# Interface mutations in a minibinder against CheX

The target was the CheY-P phosphatase CheX from Bacillota.

Target sequence: MDVKYINPFMQSFINVMPQIGFTNVKKEGISMKDKNIESKGIAINVGIVGDIRGNIVYVMDEESGKKIASKMMMGFPVEELNEMAQSAISELTNMLTANASTNFFNEGININISTPTLIYGEEIQIKMNSNQVLCIQLSADDIPIEIDIAFDNISL

Starting binder sequence: RRPRLRRPREYPPAPLPGDQSFRTTVDITQRGDVYGLRPRFNFLDKDGRVLREEFYPQIDVRQKPQ

Structure prediction before any mutation:
Amino acid sequence: MDVKYINPFMQSFINVMPQIGFTNVKKEGISMKDKNIESKGIAINVGIVGDIRGNIVYVMDEESGKKIASKMMMGFPVEELNEMAQSAISELTNMLTANASTNFFNEGININISTPTLIYGEEIQIKMNSNQVLCIQLSADDIPIEIDIAFDNISL
Amino acid sequence: RRPRLRRPREYPPAPLPGDQSFRTTVDITQRGDVYGLRPRFNFLDKDGRVLREEFYPQIDVRQKPQ
């Protein structure tokens, strides 16, 4: 497990989440999973290409999504993950991935990112593009957020 | 219940060095209750012409059966 593929996302989370109003950002764990991941609410996919190529999937449950959307919307209550709330969550993941891209660039790794695609459901199964999935578990003000990363050309 | 996909907001092409830019499109396929997601990256010259495409390997998404 090479930290140069972990740290850009960790640094992004620590940098971005305070900008939207979170104050306590924590690293909860890092692990490797097989290609089969699950989400109990929300999964957001961002593709990356360039010096490395792969998929990033942000995973959170519905309640976590509501709390995040509320923060993105200046603290207005979010009772349902409607179009506006879903757009806010997608924008946050775009901010997180864009900041991670900058962190990769500063380490000499050039990538470009796709726009995010949000999947909303009760129990979502995701089959990643690789049997080795890097799993980063984080929290902001005790709201858990998981980042699942699968690369297919990192040994180049 | 079935997962719902939300496509991203349309964004203008992102700038790149050398008066280039890029735009992404997500190719979505559906077979039964499985959605295949594959981002396609179009790299553009200063006139908006596609210089090259890069594809990302597909991931599959489905709702777990109850």

All structures and binding effects were predicted, not measured, and may be mistaken.

## Loops and central strands

Arg9Ile + Tyr56Ser gave a much better predicted binder and became the baseline. Binder Arg9 had only grazed target Ser87, whereas the Ile9 backbone hydrogen-bonded to target Thr115. Binder Tyr56 had rested against target Gly47 and Arg53; serine kept the Gly47 contact and hydrogen-bonded to the target backbone at Ile48 and Gly54. A small side chain may suit this glycine-rich surface, but neither mutation was tested alone.

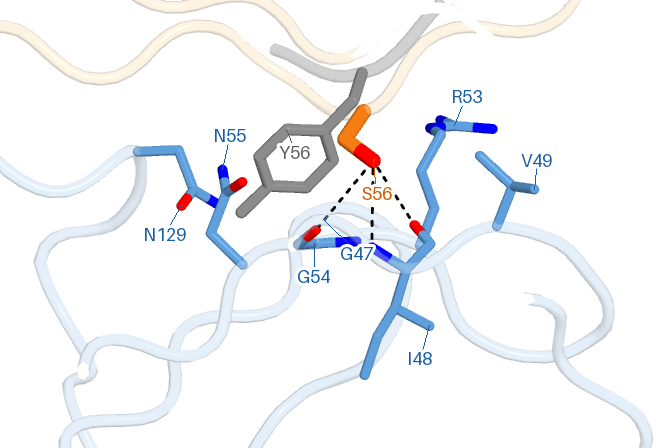
Tyr56Ser near target Gly47, Ile48, Arg53 and Gly54, with the old side chain gray, the new one orange and target residues blue. Dashes in these pictures mark polar contacts in a single prediction; the description keeps to bonds found in a majority of the models.

Introducing Phe41Leu produced no appreciable shift in predicted binding, so the baseline stood. Leucine still touched target Val49, Asn112, Ile113 and Ser114, missing only Ile48, which suggested that a smaller hydrophobic residue could serve here. Binder Ser56 also traded its hydrogen bonds to the target backbone for bonding to Asn55, so those particular bonds seemed replaceable.

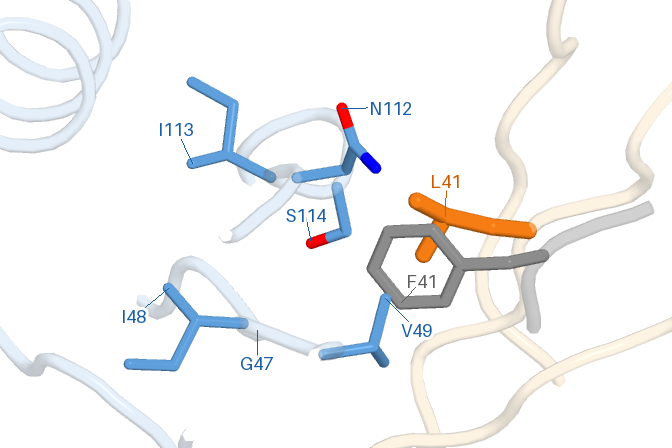
Phe41Leu near target Ile48, Val49, Asn112, Ile113 and Ser114.

After Arg2His + Thr24His, the binder showed a loss in computed affinity, and the pair was dropped. Binder position 2 gave up a marginal contact with target Tyr120. His24, like threonine, lay against target Ser114 and hydrogen-bonded to the Thr115 backbone. The contacts therefore did not explain the loss, although the bulkier ring may have fitted less comfortably.

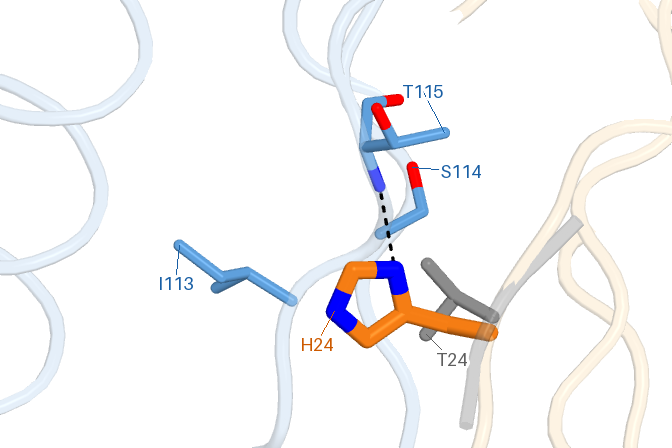
Thr24His beside target Ile113, Ser114 and Thr115.

## Strand pairing at the target's edge

Arg2Tyr + Asp60Arg appeared inconsequential for modelled binding and was not kept. Binder Tyr2 found no lasting partner. Arg60 brought a positive charge close to target Lys127 but preserved the main-chain hydrogen bond with it. Pairing through the backbone plausibly made this position tolerant of charge reversal.

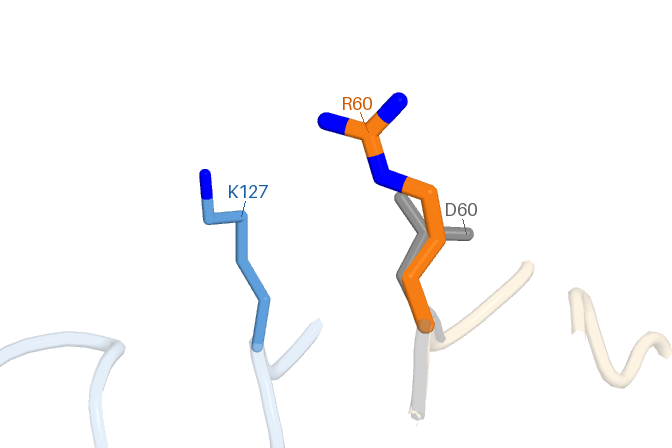
Asp60Arg beside target Lys127.

Placed in the baseline, Phe41His + Val61Ser seemed highly unfavorable to predicted binding and was discarded. Binder Phe41 had covered the target patch around Val49 and Ile113, and Val61 had touched target Ile119. Neither polar replacement held a contact, and the binder shifted, losing its backbone bond to target Tyr120. Reduced hydrophobic packing was a likely cause, though the two sites could not be separated.

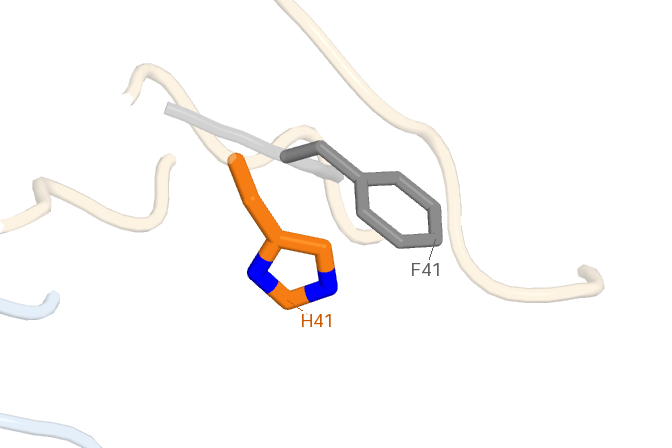
Phe41His, with the earlier binder overlaid on the variant's pose and no target residue within drawing range.

Against the target, the Ile59Tyr + Lys64Asn variant was predicted to perform far worse than the baseline, which was retained. Binder Ile59 had nestled among target Asn45, Asn55 and Met128, while Lys64 had formed a backbone hydrogen bond and a salt bridge with target Glu123. The variant could not be placed reliably, so its contacts were unknown, and crowding by the larger tyrosine remained a conjecture.

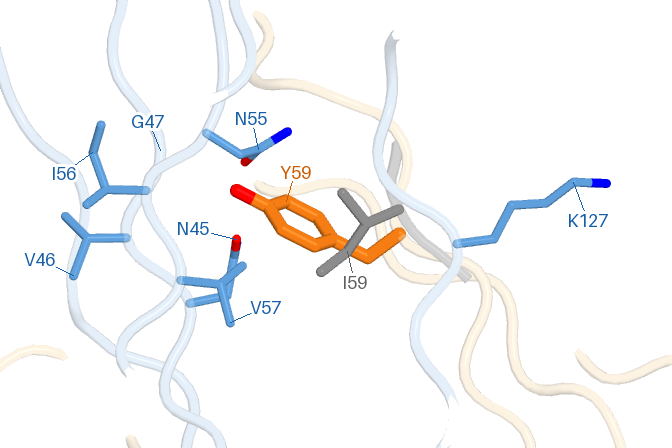
Ile59Tyr overlaid on the earlier design's pose, near target Asn45, Gly47, Asn55 and Val57.

Arg4Leu gave a better predicted binder and joined the baseline. Leucine preserved the backbone hydrogen bond to target Tyr120 and added packing against target Ile119. Elsewhere, binder Gln63 gained a hydrogen bond to the backbone of target Glu122. The benefit probably came from setting a nonpolar side chain against the nonpolar isoleucine.

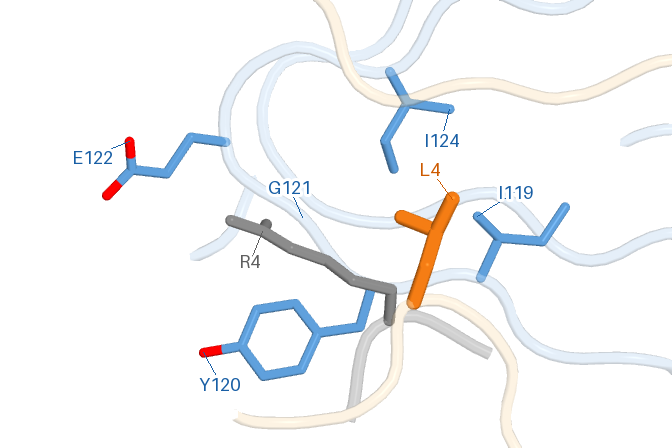
Arg4Leu near target Ile119, Tyr120, Glu122 and Ile124.

## Around target Asn112 to Pro116 and the binder's loops

Introducing Phe22Leu left expected binding about the same, and the baseline was unchanged. Leucine leaned on target Asn112 as phenylalanine had, and binder Glu54 picked up a contact with target Val49. The aromatic ring seemed unnecessary at this position.

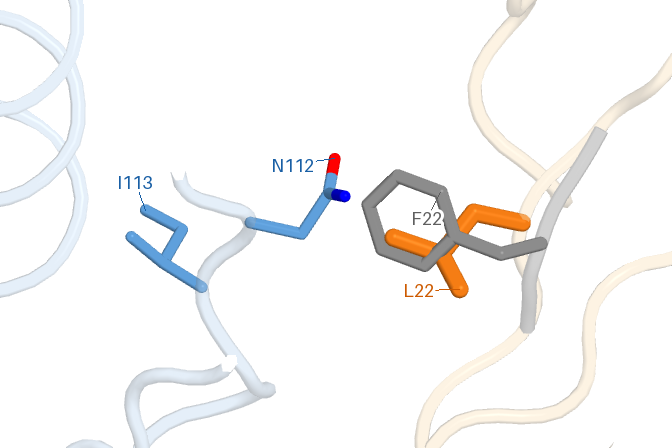
Phe22Leu beside target Asn112 and Ile113.

After Ile9Leu + Thr24Ile, computed affinity fell below the baseline's, and neither mutation was kept. Both binder positions lost their hydrogen bonds with target Thr115, although Ile24 still touched target Ser114. Isoleucine is branched like threonine but lacks its hydroxyl, which would account for the missing bond there. Binder Leu4 also left target Ile119, so the changes were not only local.

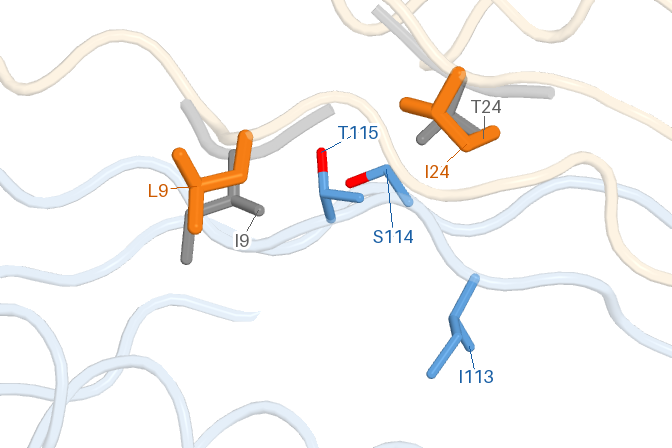
Ile9Leu + Thr24Ile with target Ile113, Ser114 and Thr115.

Ser56Arg + Lys64Glu appeared severely detrimental to modelled binding and was rejected. The binder moved: Arg56 held none of serine's contacts, and Glu64 left target Glu123 and merely brushed target Ile113. Arginine may have been too large for the serine site and repelled by target Arg53, while glutamate would have faced a like charge at Glu123. Either could have displaced the binder.

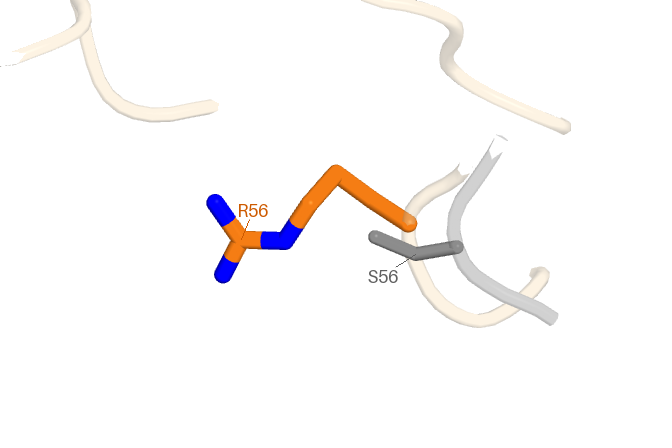
Ser56Arg, with the earlier binder overlaid on the variant's pose and no target residue within drawing range.

In the baseline, Tyr11Leu + Phe43Leu seemed unfavorable to predicted binding and was set aside. Binder Tyr11 had lain against target Thr115 and Pro116, and Phe43 had skimmed target Val49 and Asn112. Neither leucine kept a stable contact, perhaps for lack of reach, and the bond from binder Ile9 to target Thr115 disappeared as well.

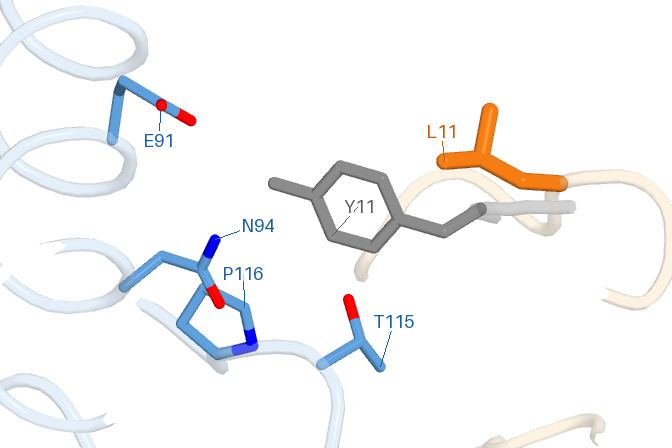
Tyr11Leu near target Glu91, Asn94, Thr115 and Pro116.

## Around target Glu123 and Arg53

The Leu4Gly + Lys64Leu variant was predicted to perform worse against the target and did not replace the baseline. Binder Leu64 reproduced lysine's contacts with target Glu123 and Gln125. Gly4 kept the backbone bond to target Tyr120 but had no side chain to offer Ile119. This agreed with the earlier benefit of Leu4, although a cost from removing lysine's charge could not be excluded.

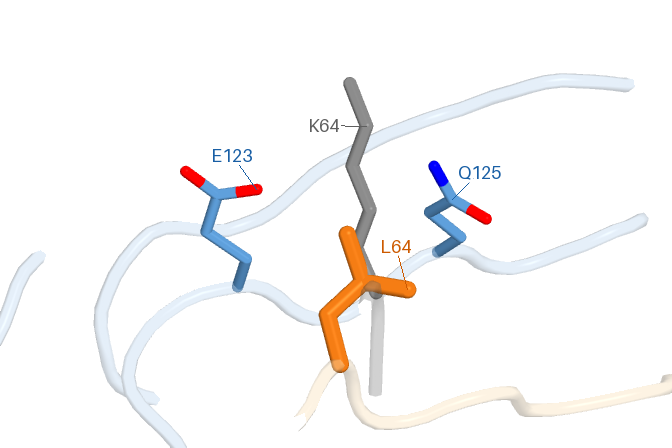
Lys64Leu beside target Glu123 and Gln125.

Glu54Asp + Lys64Arg brought essentially no change in computed binding and was not carried forward. Binder Asp54 formed a salt bridge with target Arg53, and Arg64 formed another with target Glu38 while keeping the backbone bond to Glu123. Such charge pairs may gain little over their interactions with water.

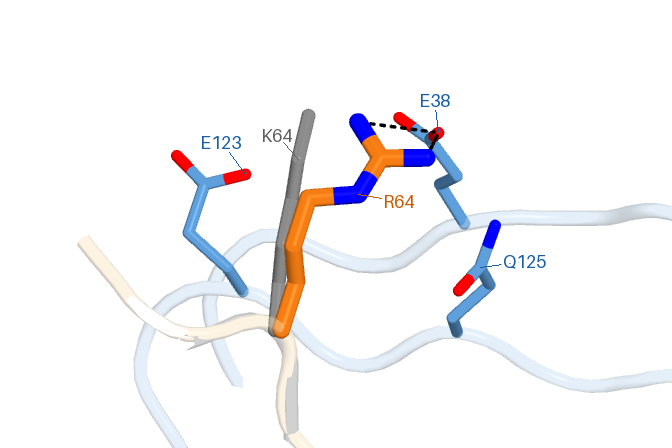
Lys64Arg near target Glu38, Glu123 and Gln125.

Introducing Ser56Gln produced a decline in predicted binding, so serine stayed. Glutamine still hydrogen-bonded to the target backbone at Ile48 and Gly54. However, it pressed against target Arg53, which lost its contact with binder Pro57, and binder Ile9 lost its bond to target Thr115. Together with the tyrosine and arginine variants, this suggested that small size mattered more here than hydrogen bonding alone.

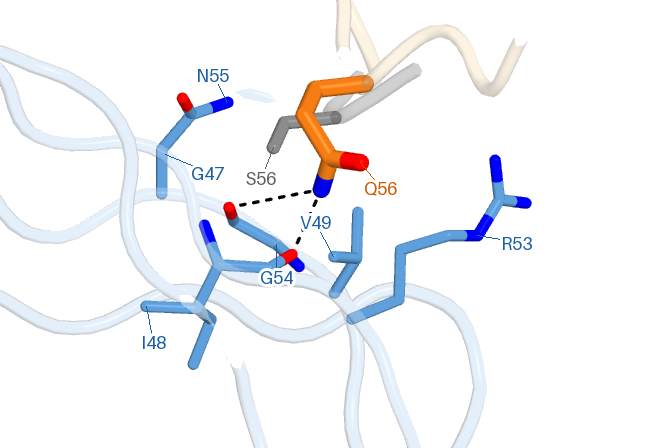
Ser56Gln near target Gly47, Ile48, Arg53 and Gly54.

After Lys64Tyr, the binder showed lower modelled affinity than the baseline, and lysine was retained. Tyrosine touched target Glu123 but lost the backbone bond to it and the contact with Gln125. Packing by binder Arg2, Leu4 and Pro8 also lapsed. A flexible, positive side chain probably suited this acidic neighborhood better than a bulky ring.

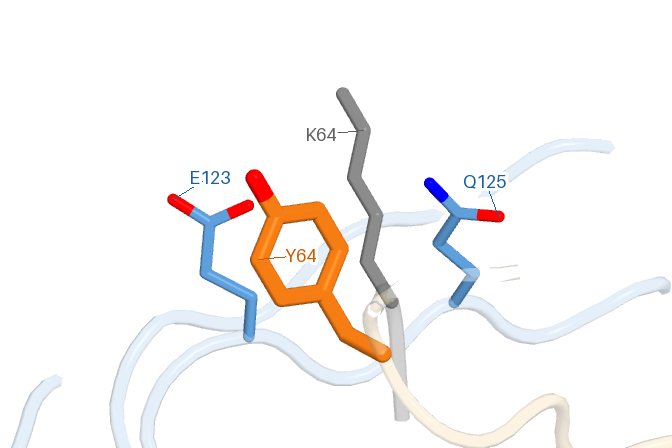
Lys64Tyr beside target Glu123 and Gln125.

## The central face and the binder's first strand

Thr24Met appeared strongly detrimental to predicted binding and was discarded. Methionine lay against target Ser114 and Thr115 but could not replace threonine's hydrogen bond to the Thr115 backbone. Binder Ile9 also lost its bond to that residue, and binder Phe41 parted from target Ile48. Since the histidine variant had kept the position 24 bond yet also declined, the site seemed to favor a donor that was compact as well.

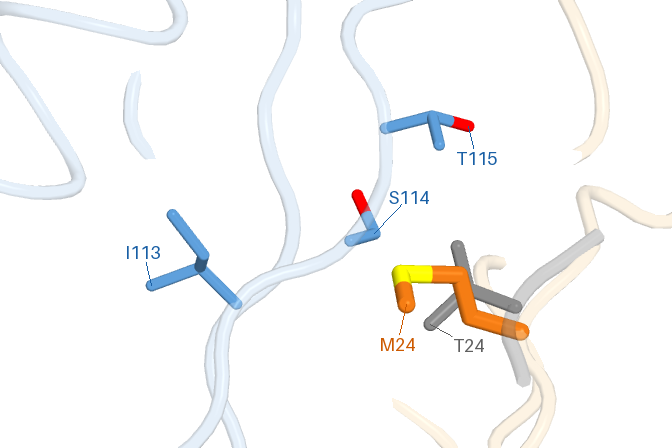
Thr24Met beside target Ile113, Ser114 and Thr115.

Added to the baseline, Pro8Ala + Pro57Ser seemed very unfavorable to computed binding and was dropped. Binder Ala8 only grazed target Thr117, where proline had packed. Ser57 hydrogen-bonded to target Asn129 and Asp152 but gave up proline's packing against Arg53 and Gly54, and binder Leu4 came away from target Ile119 and Tyr120. The rigidity of one or both prolines may have held the binder in a complementary shape.

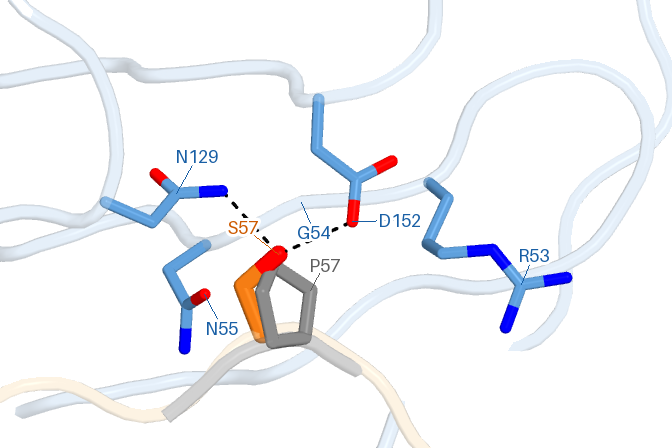
Pro57Ser among target Arg53, Gly54, Asn55, Asn129 and Asp152.

Against the target, the Arg6Ile + Phe22Leu variant was predicted to perform better than the baseline and replaced it. Binder Arg6 had engaged target Gln86, Ser87 and Leu118, whereas Ile6 only brushed Thr117 and Leu118. The strand apparently slid by one residue: binder Leu5 took over the backbone bond to target Tyr120, and binder Arg7 assumed Arg6's former role. Binder Arg2 also gained a salt bridge with target Glu62. Leu22 still touched target Asn112 and had been neutral alone, which pointed to Arg6Ile as the likely source of the gain.

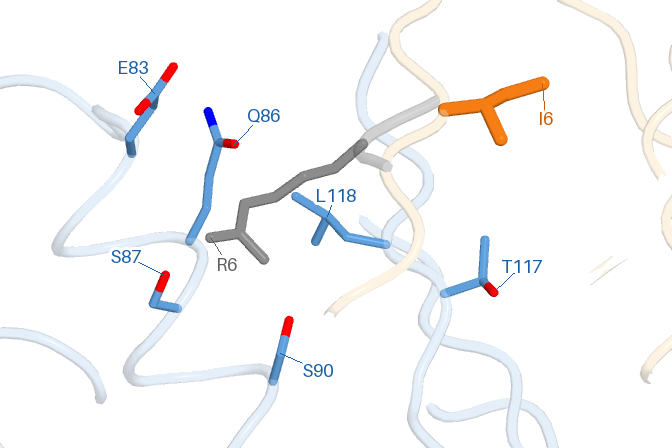
Arg6Ile near target Gln86, Ser87, Thr117 and Leu118.

## The whole interface

The best design carried Arg4Leu + Arg6Ile + Arg9Ile + Phe22Leu + Tyr56Ser and was predicted to bind far better than the starting binder.

Final sequence: RRPLLIRPIEYPPAPLPGDQSLRTTVDITQRGDVYGLRPRFNFLDKDGRVLREEFSPQIDVRQKPQ

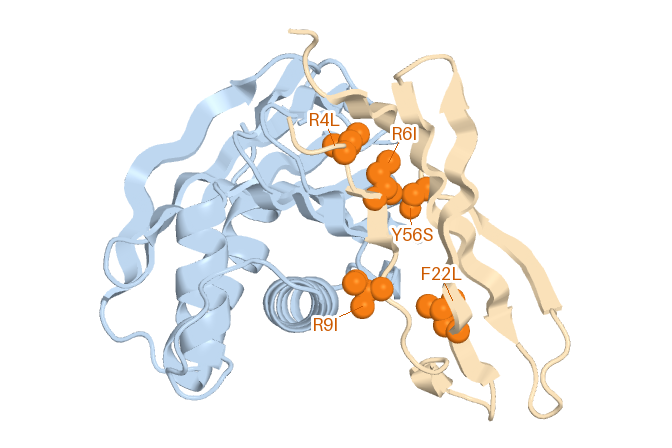
The final complex, with the target pale blue, the binder pale orange and side chains that differ from the start as orange spheres.

The predictions favored a binder that paired its backbone with target Leu118 and Tyr120 through its N-terminal strand, and with target Glu123, Gln125 and Lys127 through positions 64, 62 and 60. They preferred leucine at binder position 4 and isoleucine at 6, and accepted phenylalanine or leucine at 22 and 41. Binder Ile9, Tyr11, Ile59, Val61 and the prolines at 8 and 57 also seemed worth preserving, although that evidence came from paired mutations.

Close to the target backbone, the predictions favored small hydroxyl-bearing residues, namely binder Thr24 and Ser56, while lysine or arginine suited position 64. They disfavored bulk at 24 and 56, tyrosine at 64, and joint replacement of Phe41 and Val61 by polar residues. Extra salt bridges or hydrogen bonds did not by themselves ensure better predicted binding.